# Fitting a helical minibinder to Vibrio ribonuclease H

A protein surface that mixes hydrocarbon with charge poses a chemical problem. Covering its nonpolar side chains releases ordered water, but covering the polar groups beside them costs energy unless they find new partners. Ribonuclease H from Vibrio, an enzyme that cleaves the RNA strand of RNA–DNA hybrids, presents such a surface to a 63-residue, three-helix minibinder.

Target sequence: MKNESSALYIAVTASNLGGGIGLVVYDELGQLIDQQCLPMQGYTSNTDLELIALVECMQYARDGDVIYTSSDFCVRGFNEWIDTWKQKGWRKSDKKPVANRDLWQQVDALRGEKYVEVIRATSSTHQALNEAHNMAKQALSKL

Starting binder sequence: MEKLKEFMSEELFKEYKKYAEENLEEIRKKAEERYKLEPGKDARAVGRALYFYFLKYRRDNRR

Backbone model:
């Protein structure tokens, strides 16, 4: 039986006290099948949180799923930058390591194990991303 | 883990604890190997991975 593709909406928020990750999952028929949040005490960088969320979402994903995020950093890293970084030994032009190299290496490994798309979205064009962002804020508000 | 209890229903948290008790060592080994974590030194990263493995488990068993 062919598995159906689910849409995985992941969002984060950060403050001086830490952050939160939100996940909202819809099946191919548009039915909500999960929504969860994870508090991230001690994480105050949106970029770090976005990449951590991507890694965990890719582990969660099944072959054929689509991940939606508002993070241009994650979308471009996944679709454009990893292949160049691998070719250059995971180093920038100044020979220093790529920031968050270990997390990006995990993304690369996971995308080699299953077919998953990572697509840029906004809360104004995808209500489910707004729902994921609200879940992330819920996790943060309890820190 | 204490913060997860605040963000889950009591029933869901009990399910998570049972999953964790039954699977922690297996998931720790998987997470450490898959994500190249240093053994025993990345407890928060293992805990985060365990949570997402639990979410995947629930997803797989509901469908």
């Amino acid at each position: 039986m062919k598995n159906e593709s689910s849409a995985l909406y992941i969002a984060v928020t950060a403050s001086n006290l830490g952050g939160g990750i939100g996940l909202v999952v819809y099946d191919e028929l548009g039915q909500l099948i999960d929504q969860q949040c994870l508090p991230m005490q001690g994480y105050t960088s949106n970029t770090d949180l976005e990449l951590i969320a991507l890694v965990e979402c890719m582990q969660y994903a099944r072959d054929g799923d689509v991940i939606y995020t508002s993070s241009d950093f994650c979308v471009r890293g996944f679709n454009e930058w990893i292949d160049t970084w691998k070719q250059k030994g995971w180093r920038k032009s100044d020979k220093k390591p790529v920031a968050n190299r270990d997390l990006w290496q995990q993304v690369d490994a996971l995308r080699g194990e299953k077919y998953v798309e990572v697509i840029r979205a906004t809360s104004s064009t995808h209500q489910a991303l707004n729902e994921a962002h609200n879940m992330a804020k819920q996790a943060l508000s309890k820190l | 883990m204490e913060k997860l209890k605040e963000f889950m229903s009591e029933e869901l948290f009990k399910e998570y604890k049972k999953y964790a008790e039954e699977n922690l060592e297996e998931i720790r080994k998987k997470a450490e190997e898959r994500y190249k974590l240093e053994p025993g030194k990345d407890a928060r990263a293992v805990g985060r991975a365990l949570y997402f493995y639990f979410l995947k488990y629930r997803r797989d068993n509901r469908r």

All structures and outcomes here are computed predictions, which real binding may not follow. Each design is made from, and compared with, the best so far, called the baseline. Mutations always belong to the binder.

## Y51N

Binder Tyr51, in helix 3, hydrogen-bonds to target Gln36 and the backbone of Cys37 while resting against Leu38. Under the Y51N variant, interaction with the target is predicted to be disfavoured.

No reliable bound arrangement emerges. Asparagine can form hydrogen bonds, but it may be too short and polar to cover this part of the target's strand. Tyr51 stays.

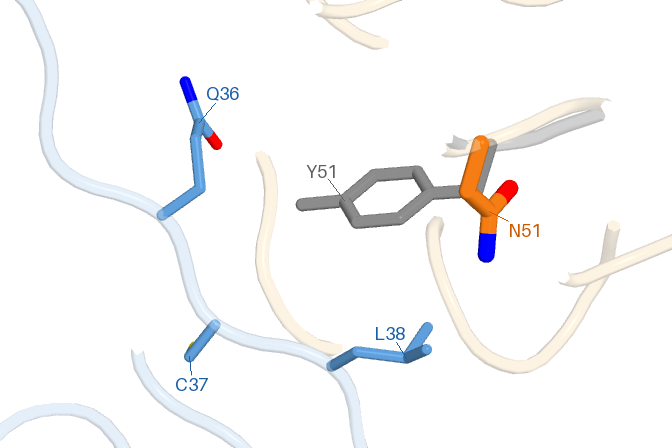
Y51N laid onto the baseline pose, with the old side chain gray, the new one orange, and target Gln36, Cys37 and Leu38 blue. Each close-up shows one of several predicted models, with close polar atoms joined by dashes; the discussion ignores those that don't recur across predictions.

## F7H

In helix 1, binder Phe7 lies against target Cys37, Pro39, Ala139 and Lys142. Here F7H is examined, and predicted binding is diminished by it.

The variant's placement is uncertain. Histidine keeps a flat ring, but its nitrogens probably pay a price for leaving water to enter a largely nonpolar site. The baseline keeps Phe7.

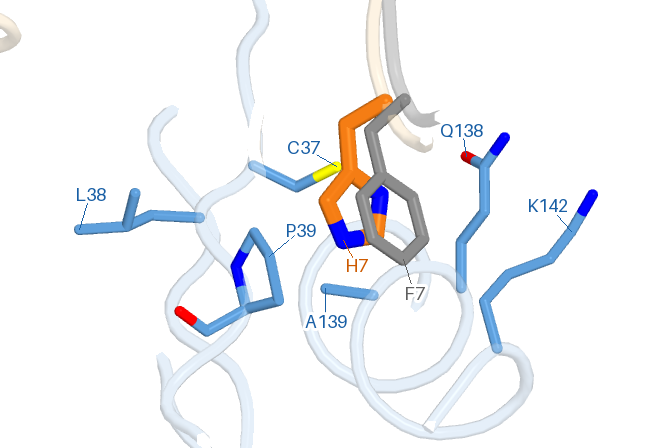
F7H superimposed on the baseline pose, near target Cys37, Pro39, Ala139 and Lys142.

## F52K/L55F

On helix 3, binder Phe52 touches target Leu38 and Glu56, while binder Leu55 meets target Gln36 and Tyr60. From what the model says, F52K/L55F likely diminishes binding.

The new contacts cannot be assigned. Burying a lysine charge could be costly, as could crowding in a new ring, but the pair does not separate these effects. Neither mutation is kept.

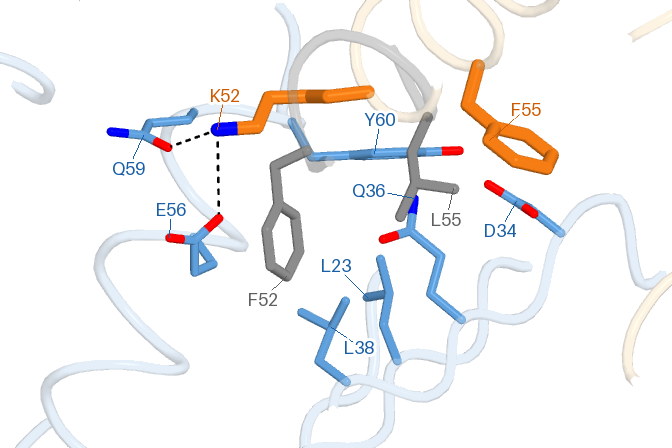
F52K/L55F with surrounding target residues, including Gln36, Leu38, Glu56 and Tyr60.

## A49S

Binder Ala49, in helix 3, only grazes target Glu56. Once A49S is made, the modelled interaction is strengthened.

Ser49 forms a hydrogen bond to that glutamate. The hydroxyl adds little bulk and probably helps by giving a partner to a carboxylate that the binder partly shields from water. A49S enters the baseline.

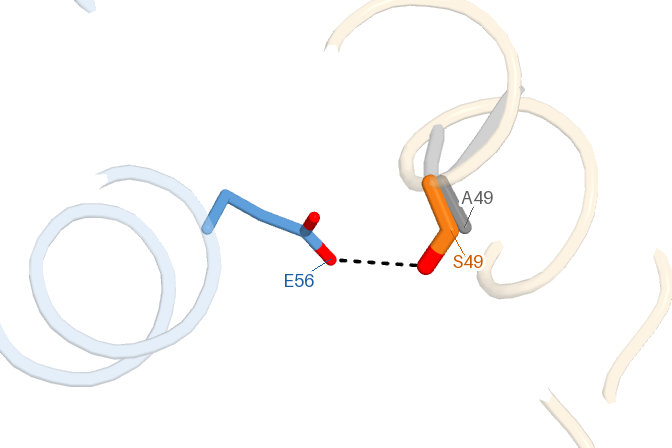
A49S beside target Glu56.

## R62M

In this baseline, binder Arg62, in the C-terminal tail, makes only glancing contact with target Ile33. Under R62M, predicted affinity does not move appreciably.

Met62 finds no lasting contact, while binder Arg58 gains a salt bridge to target Asp34. The tail side chain may contribute little, or the new bridge may compensate for it. The mutation is not carried forward.

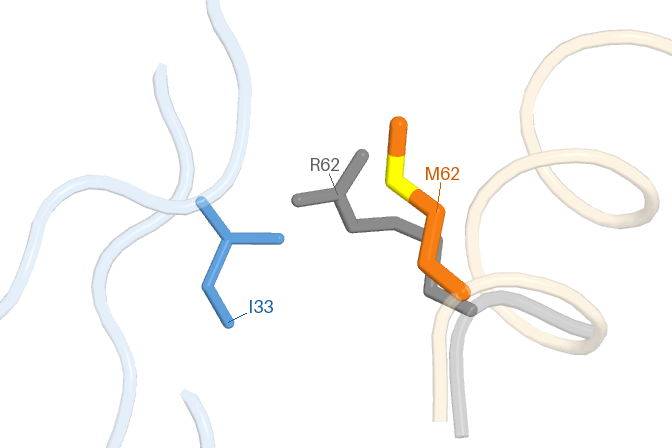
R62M beside target Ile33.

## F52H

The ring of binder Phe52 now rests against target Glu56. If F52H is made, binding is expected to be far poorer.

The model cannot place this variant with confidence. This single mutation shows that position 52 is sensitive in its own right, perhaps because a smaller, more polar ring cannot supply the same nonpolar surface. Phe52 remains.

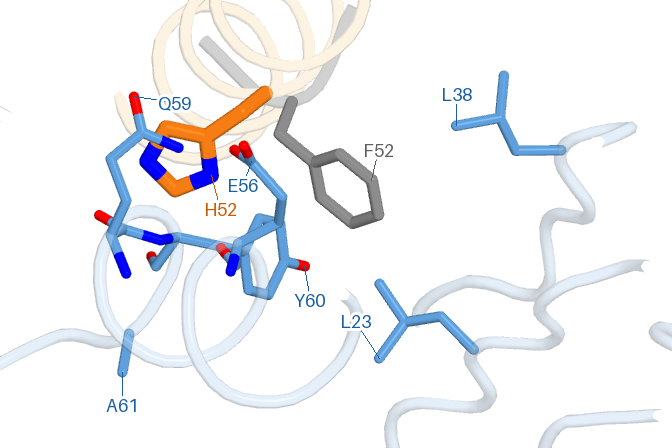
F52H laid onto the baseline pose, near target Leu23, Leu38, Glu56 and Tyr60.

## R48L

Binder Arg48, in helix 3, lies along target Met40, Ile52 and Glu56 and forms a salt bridge with the glutamate. Under the R48L variant, interaction with the target is predicted to be favoured.

Leu48 contacts target Ile21, Met40 and Glu56. Binder Arg34 takes over the salt bridge and also meets target Val55. Binder Tyr35 shifts from target Val55 and Gln106 to Ile52, and binder Tyr51 loses its bond to the target backbone. Leucine plausibly suits this nonpolar patch better, especially when another residue can satisfy the nearby charge. R48L joins A49S in the baseline.

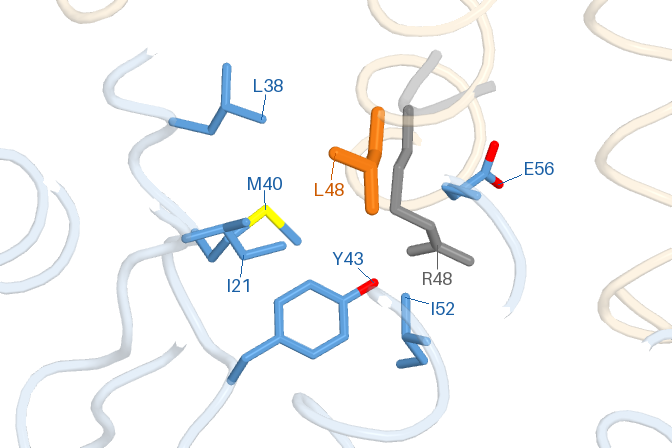
R48L among target residues including Ile21, Met40, Ile52 and Glu56.

## A43K

Binder Ala43, near the start of helix 3, has no persistent contact with the target. When A43K is examined, predicted binding is essentially unaffected.

Lys43 finds no partner either and presumably stays in water, where its charge costs little and earns little. The baseline is unchanged.

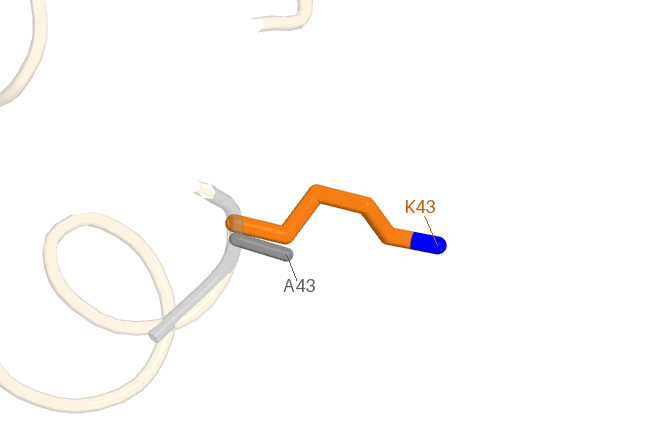
A43K, with no target residue close enough to be drawn.

## R59W

Near the end of helix 3, binder Arg59 hydrogen-bonds to target Ser6 and forms a salt bridge with Asp65. It also lies against target Tyr60 and the like-charged Arg62, bonding to the latter through its own backbone. According to the model, R59W likely diminishes binding greatly.

No dependable complex is obtained. Tryptophan cannot replace the salt bridge, and its rigid bulk may fit poorly where a flexible chain lay. Arg59 is retained.

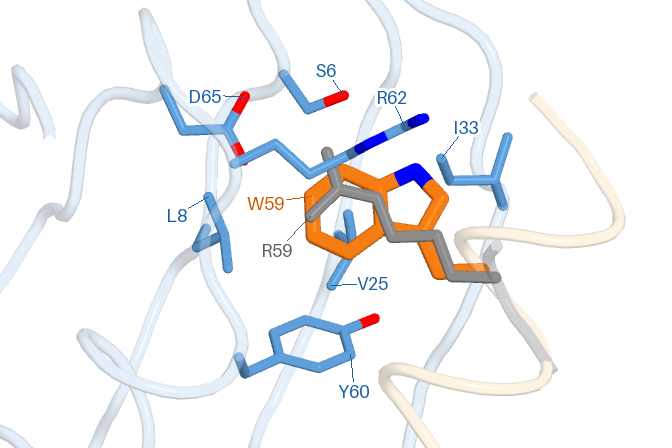
R59W with target residues including Ser6, Tyr60, Arg62 and Asp65.

## F52L

In the current baseline, binder Phe52 sits among target Leu38, Glu56 and Tyr60. Once F52L is made, the computed interaction is severely undermined.

The bound position is again unresolved. Since leucine is also nonpolar, hydrophobicity alone seems insufficient. Taken with histidine, it suggests a need for a broad, flat, nonpolar side chain. Phe52 stays.

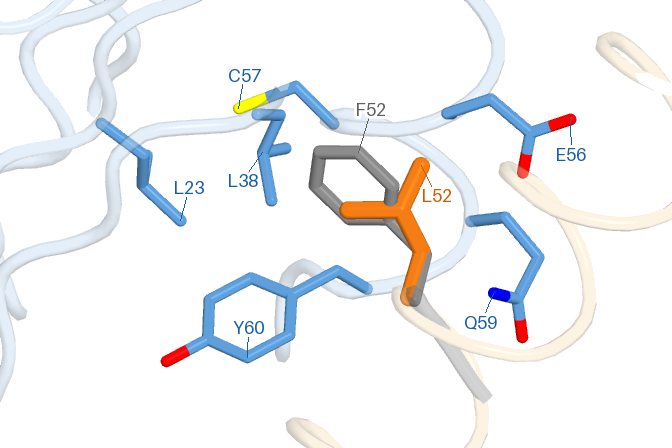
F52L overlaid on the baseline pose, near target Leu23, Leu38, Glu56 and Tyr60.

## R44T/Y51L

Early in helix 3, binder Arg44 hydrogen-bonds to the backbone of target Gln41 and Gly42 and touches Gly42 and Tyr43. Binder Tyr51 bonds to target Gln36 and lies against it and Leu38. If R44T/Y51L is made, binding is expected to be better.

Thr44 keeps the bond to target Gln41 and nestles against Met40 and Tyr43, while Leu51 rests on target Gln36. Binder Glu6 gains a salt bridge to target Lys142 and binder Met8 reaches target Gln36, although binder Phe52 loses target Leu38. Smaller side chains may let the helices settle more favourably, but neither mutation can be credited alone. Both enter the baseline.

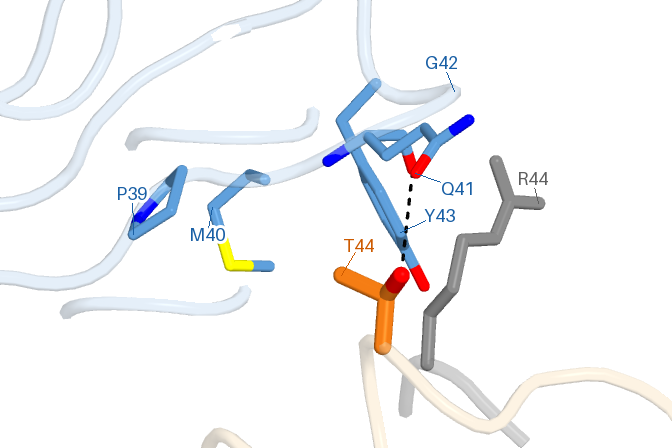
R44T beside target Pro39, Met40, Gln41, Gly42 and Tyr43.

## K56Q

Binder Lys56, in helix 3, leans on target Tyr60, close to the positive charge of target Lys114. Under K56Q, modelled affinity stays about level.

Gln56 hydrogen-bonds to the backbone of target Gln59 and Tyr60 and touches Tyr60 and Arg62. Binder Arg34 gains a bond to target Gln59, but binder Leu48 loses target Ile52, and the backbone of binder Arg59 releases target Arg62. Gains and losses may cancel. Lys56 is kept.

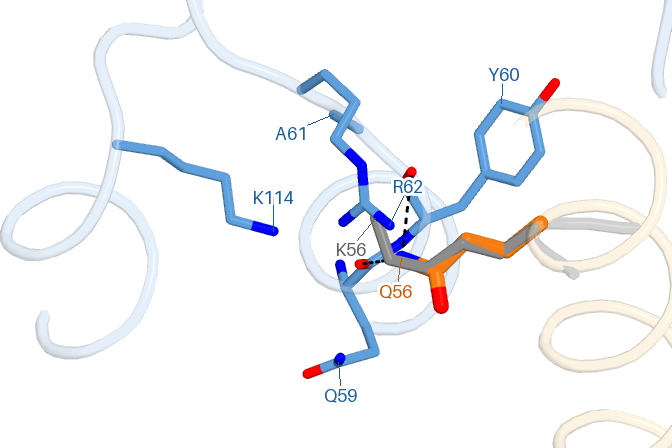
K56Q near target Gln59, Tyr60, Arg62 and Lys114.

## G47K

Binder Gly47, in helix 3, just brushes target Leu38. Under the G47K variant, the interaction is predicted to be largely unaffected.

Lys47 makes the same marginal contact, while binder Arg58 and Arg62 lose their salt bridges to target Asp34. The contacts do not explain this distant change, but those bridges appear dispensable here. Gly47 remains.

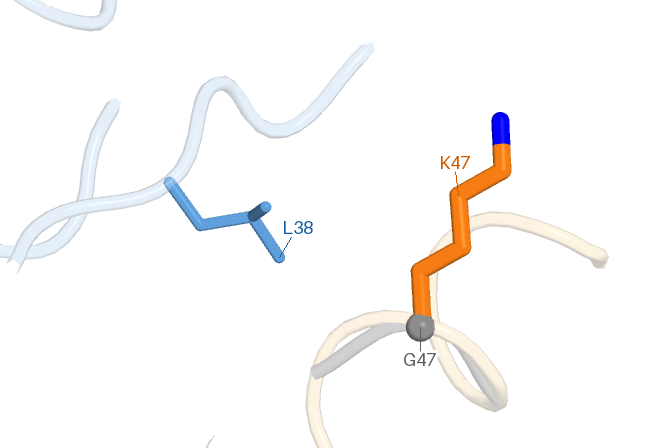
G47K beside target Leu38.

## L4V/R34K

Binder Leu4, in helix 1, touches target Leu38. Binder Arg34, in helix 2, lies against target Val55, Gln59 and Gln106, hydrogen-bonding to Gln106. Here L4V/R34K is examined, and computed binding is about the same.

Val4 scarcely reaches target Leu38. Lys34 still meets target Val55 and Gln106 and forms a salt bridge with Glu56. Binder Thr44 loses its bond to target Gln41, and binder Leu48 loses target Ile52. The bridge may offset these losses, though the mutations' separate effects are unknown. Neither is adopted.

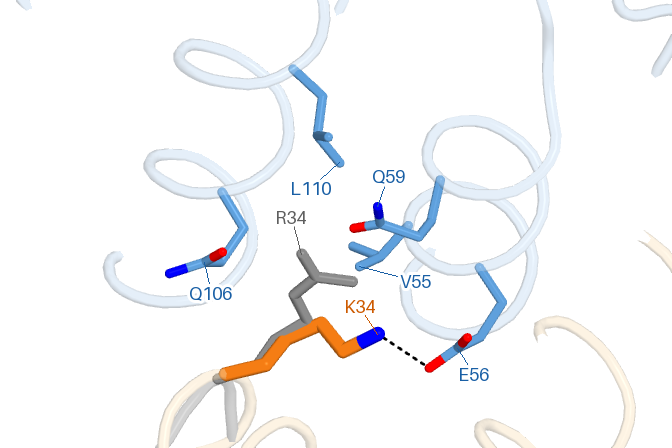
R34K with target Val55, Glu56, Gln59, Gln106 and Leu110.

## K56F

Binder Lys56 still lies on target Tyr60 near Lys114. From what the model says, K56F likely diminishes binding by a wide margin.

There is no trustworthy structure to inspect. Glutamine was tolerated, so loss of charge is an unlikely cause. More plausibly, this position needs a flexible chain with a polar tip. The baseline stands.

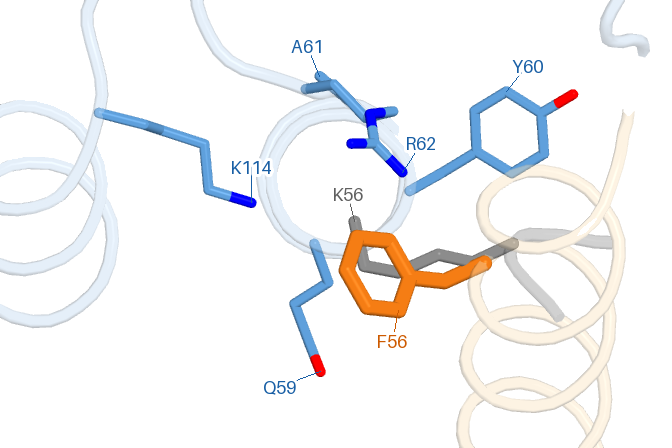
K56F near target Gln59, Tyr60, Arg62 and Lys114.

## R59D

Binder Arg59 links target Ser6 and Asp65 while lying across Tyr60 and Arg62. Once R59D is made, the predicted interaction is undermined.

Asp59 keeps only the backbone bond to target Arg62 and brings a negative charge near target Asp34. Elsewhere, binder Phe7 and Lys56 gain contacts while Tyr35, Thr44 and Leu48 lose some. Trading a salt bridge for repulsion is the likely problem, and R59D is set aside.

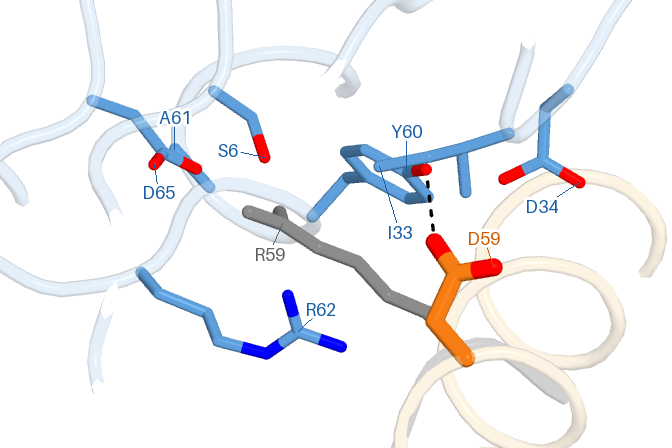
R59D with target residues including Ser6, Asp34, Arg62 and Asp65.

## R59Y

The same binder arginine, paired with target Ser6 and Asp65, is now replaced by tyrosine. If R59Y is made, binding is expected to be much poorer.

Tyr59 nevertheless hydrogen-bonds to both partners and contacts target Ile33, Tyr60 and Arg62, while binder Glu6, Tyr35 and Thr44 lose contacts. These changes do not readily explain so large a drop. A neutral hydroxyl may be a weak substitute for the charge, and, as with tryptophan, a rigid ring may disturb the binder's seating. Arg59 stays.

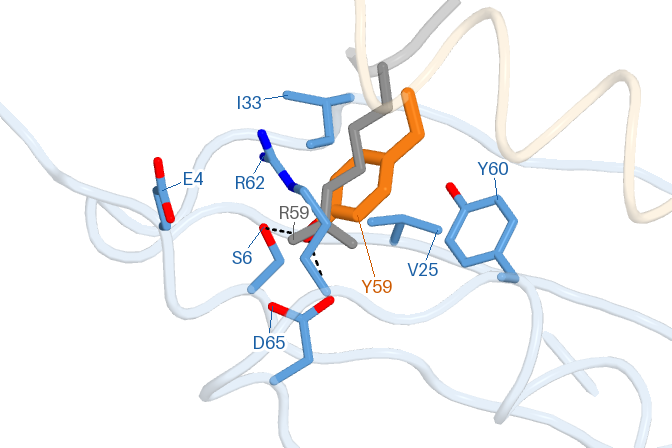
R59Y with target residues including Ser6, Ile33, Tyr60, Arg62 and Asp65.

## L51H

Binder Leu51 rests against target Gln36. Under L51H, predicted affinity hardly moves.

His51 hydrogen-bonds to target Gln36 and touches Leu38. Binder Phe52 and Lys56 gain contacts, while in helix 1 Leu4 shifts from target Leu38 to Pro39, and binder Lys3 and Glu6 lose packing. Polarity thus seems tolerable here, suggesting that asparagine mainly lacked size, although it was tested in a different baseline. Leu51 is retained.

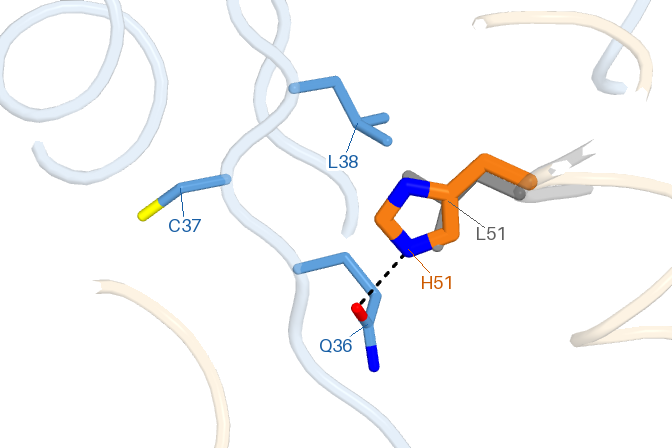
L51H beside target Gln36, Cys37 and Leu38.

## R44T/R48L/A49S/Y51L

The best design carries R44T/R48L/A49S/Y51L. Its predicted binding is far better than that of the starting design, and its interface is modelled with confidence.

Final binder sequence: MEKLKEFMSEELFKEYKKYAEENLEEIRKKAEERYKLEPGKDATAVGLSLLFYFLKYRRDNRR

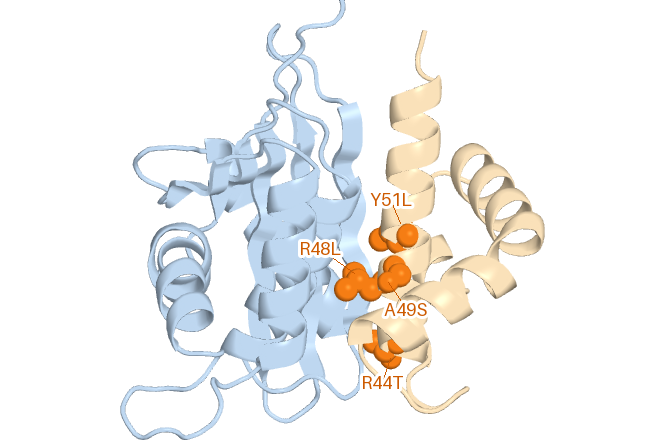
The whole final complex, with the target pale blue, the binder pale orange, and side chains that differ from the start as orange spheres.

## What this target wants from a binder

The predictions favour an interface carried by helix 3, supported by binder Phe7 on helix 1 and Arg34 and Tyr35 on helix 2. Phenylalanine is preferred at binder positions 7 and 52, the latter lying against target Leu23, Glu56, Cys57 and Tyr60. Leucine at 48 suits the patch formed by target Ile21, Leu38, Met40 and Ile52, while serine at 49 offers target Glu56 a small hydrogen-bond donor. Binder Thr44 and Leu51 are favoured as a pair, with histidine a comparable choice at 51.

Toward the end of helix 3, the predictions favour flexible polar side chains: lysine or glutamine at 56, and arginine at 59 to reach target Ser6 and Asp65. Binder positions 43, 47 and 62 tolerate the mutations tried without benefit. The predictions argue against histidine at 7, asparagine at 51, smaller or more polar replacements for Phe52, an acid at 59, and aromatic rings at 56 or 59.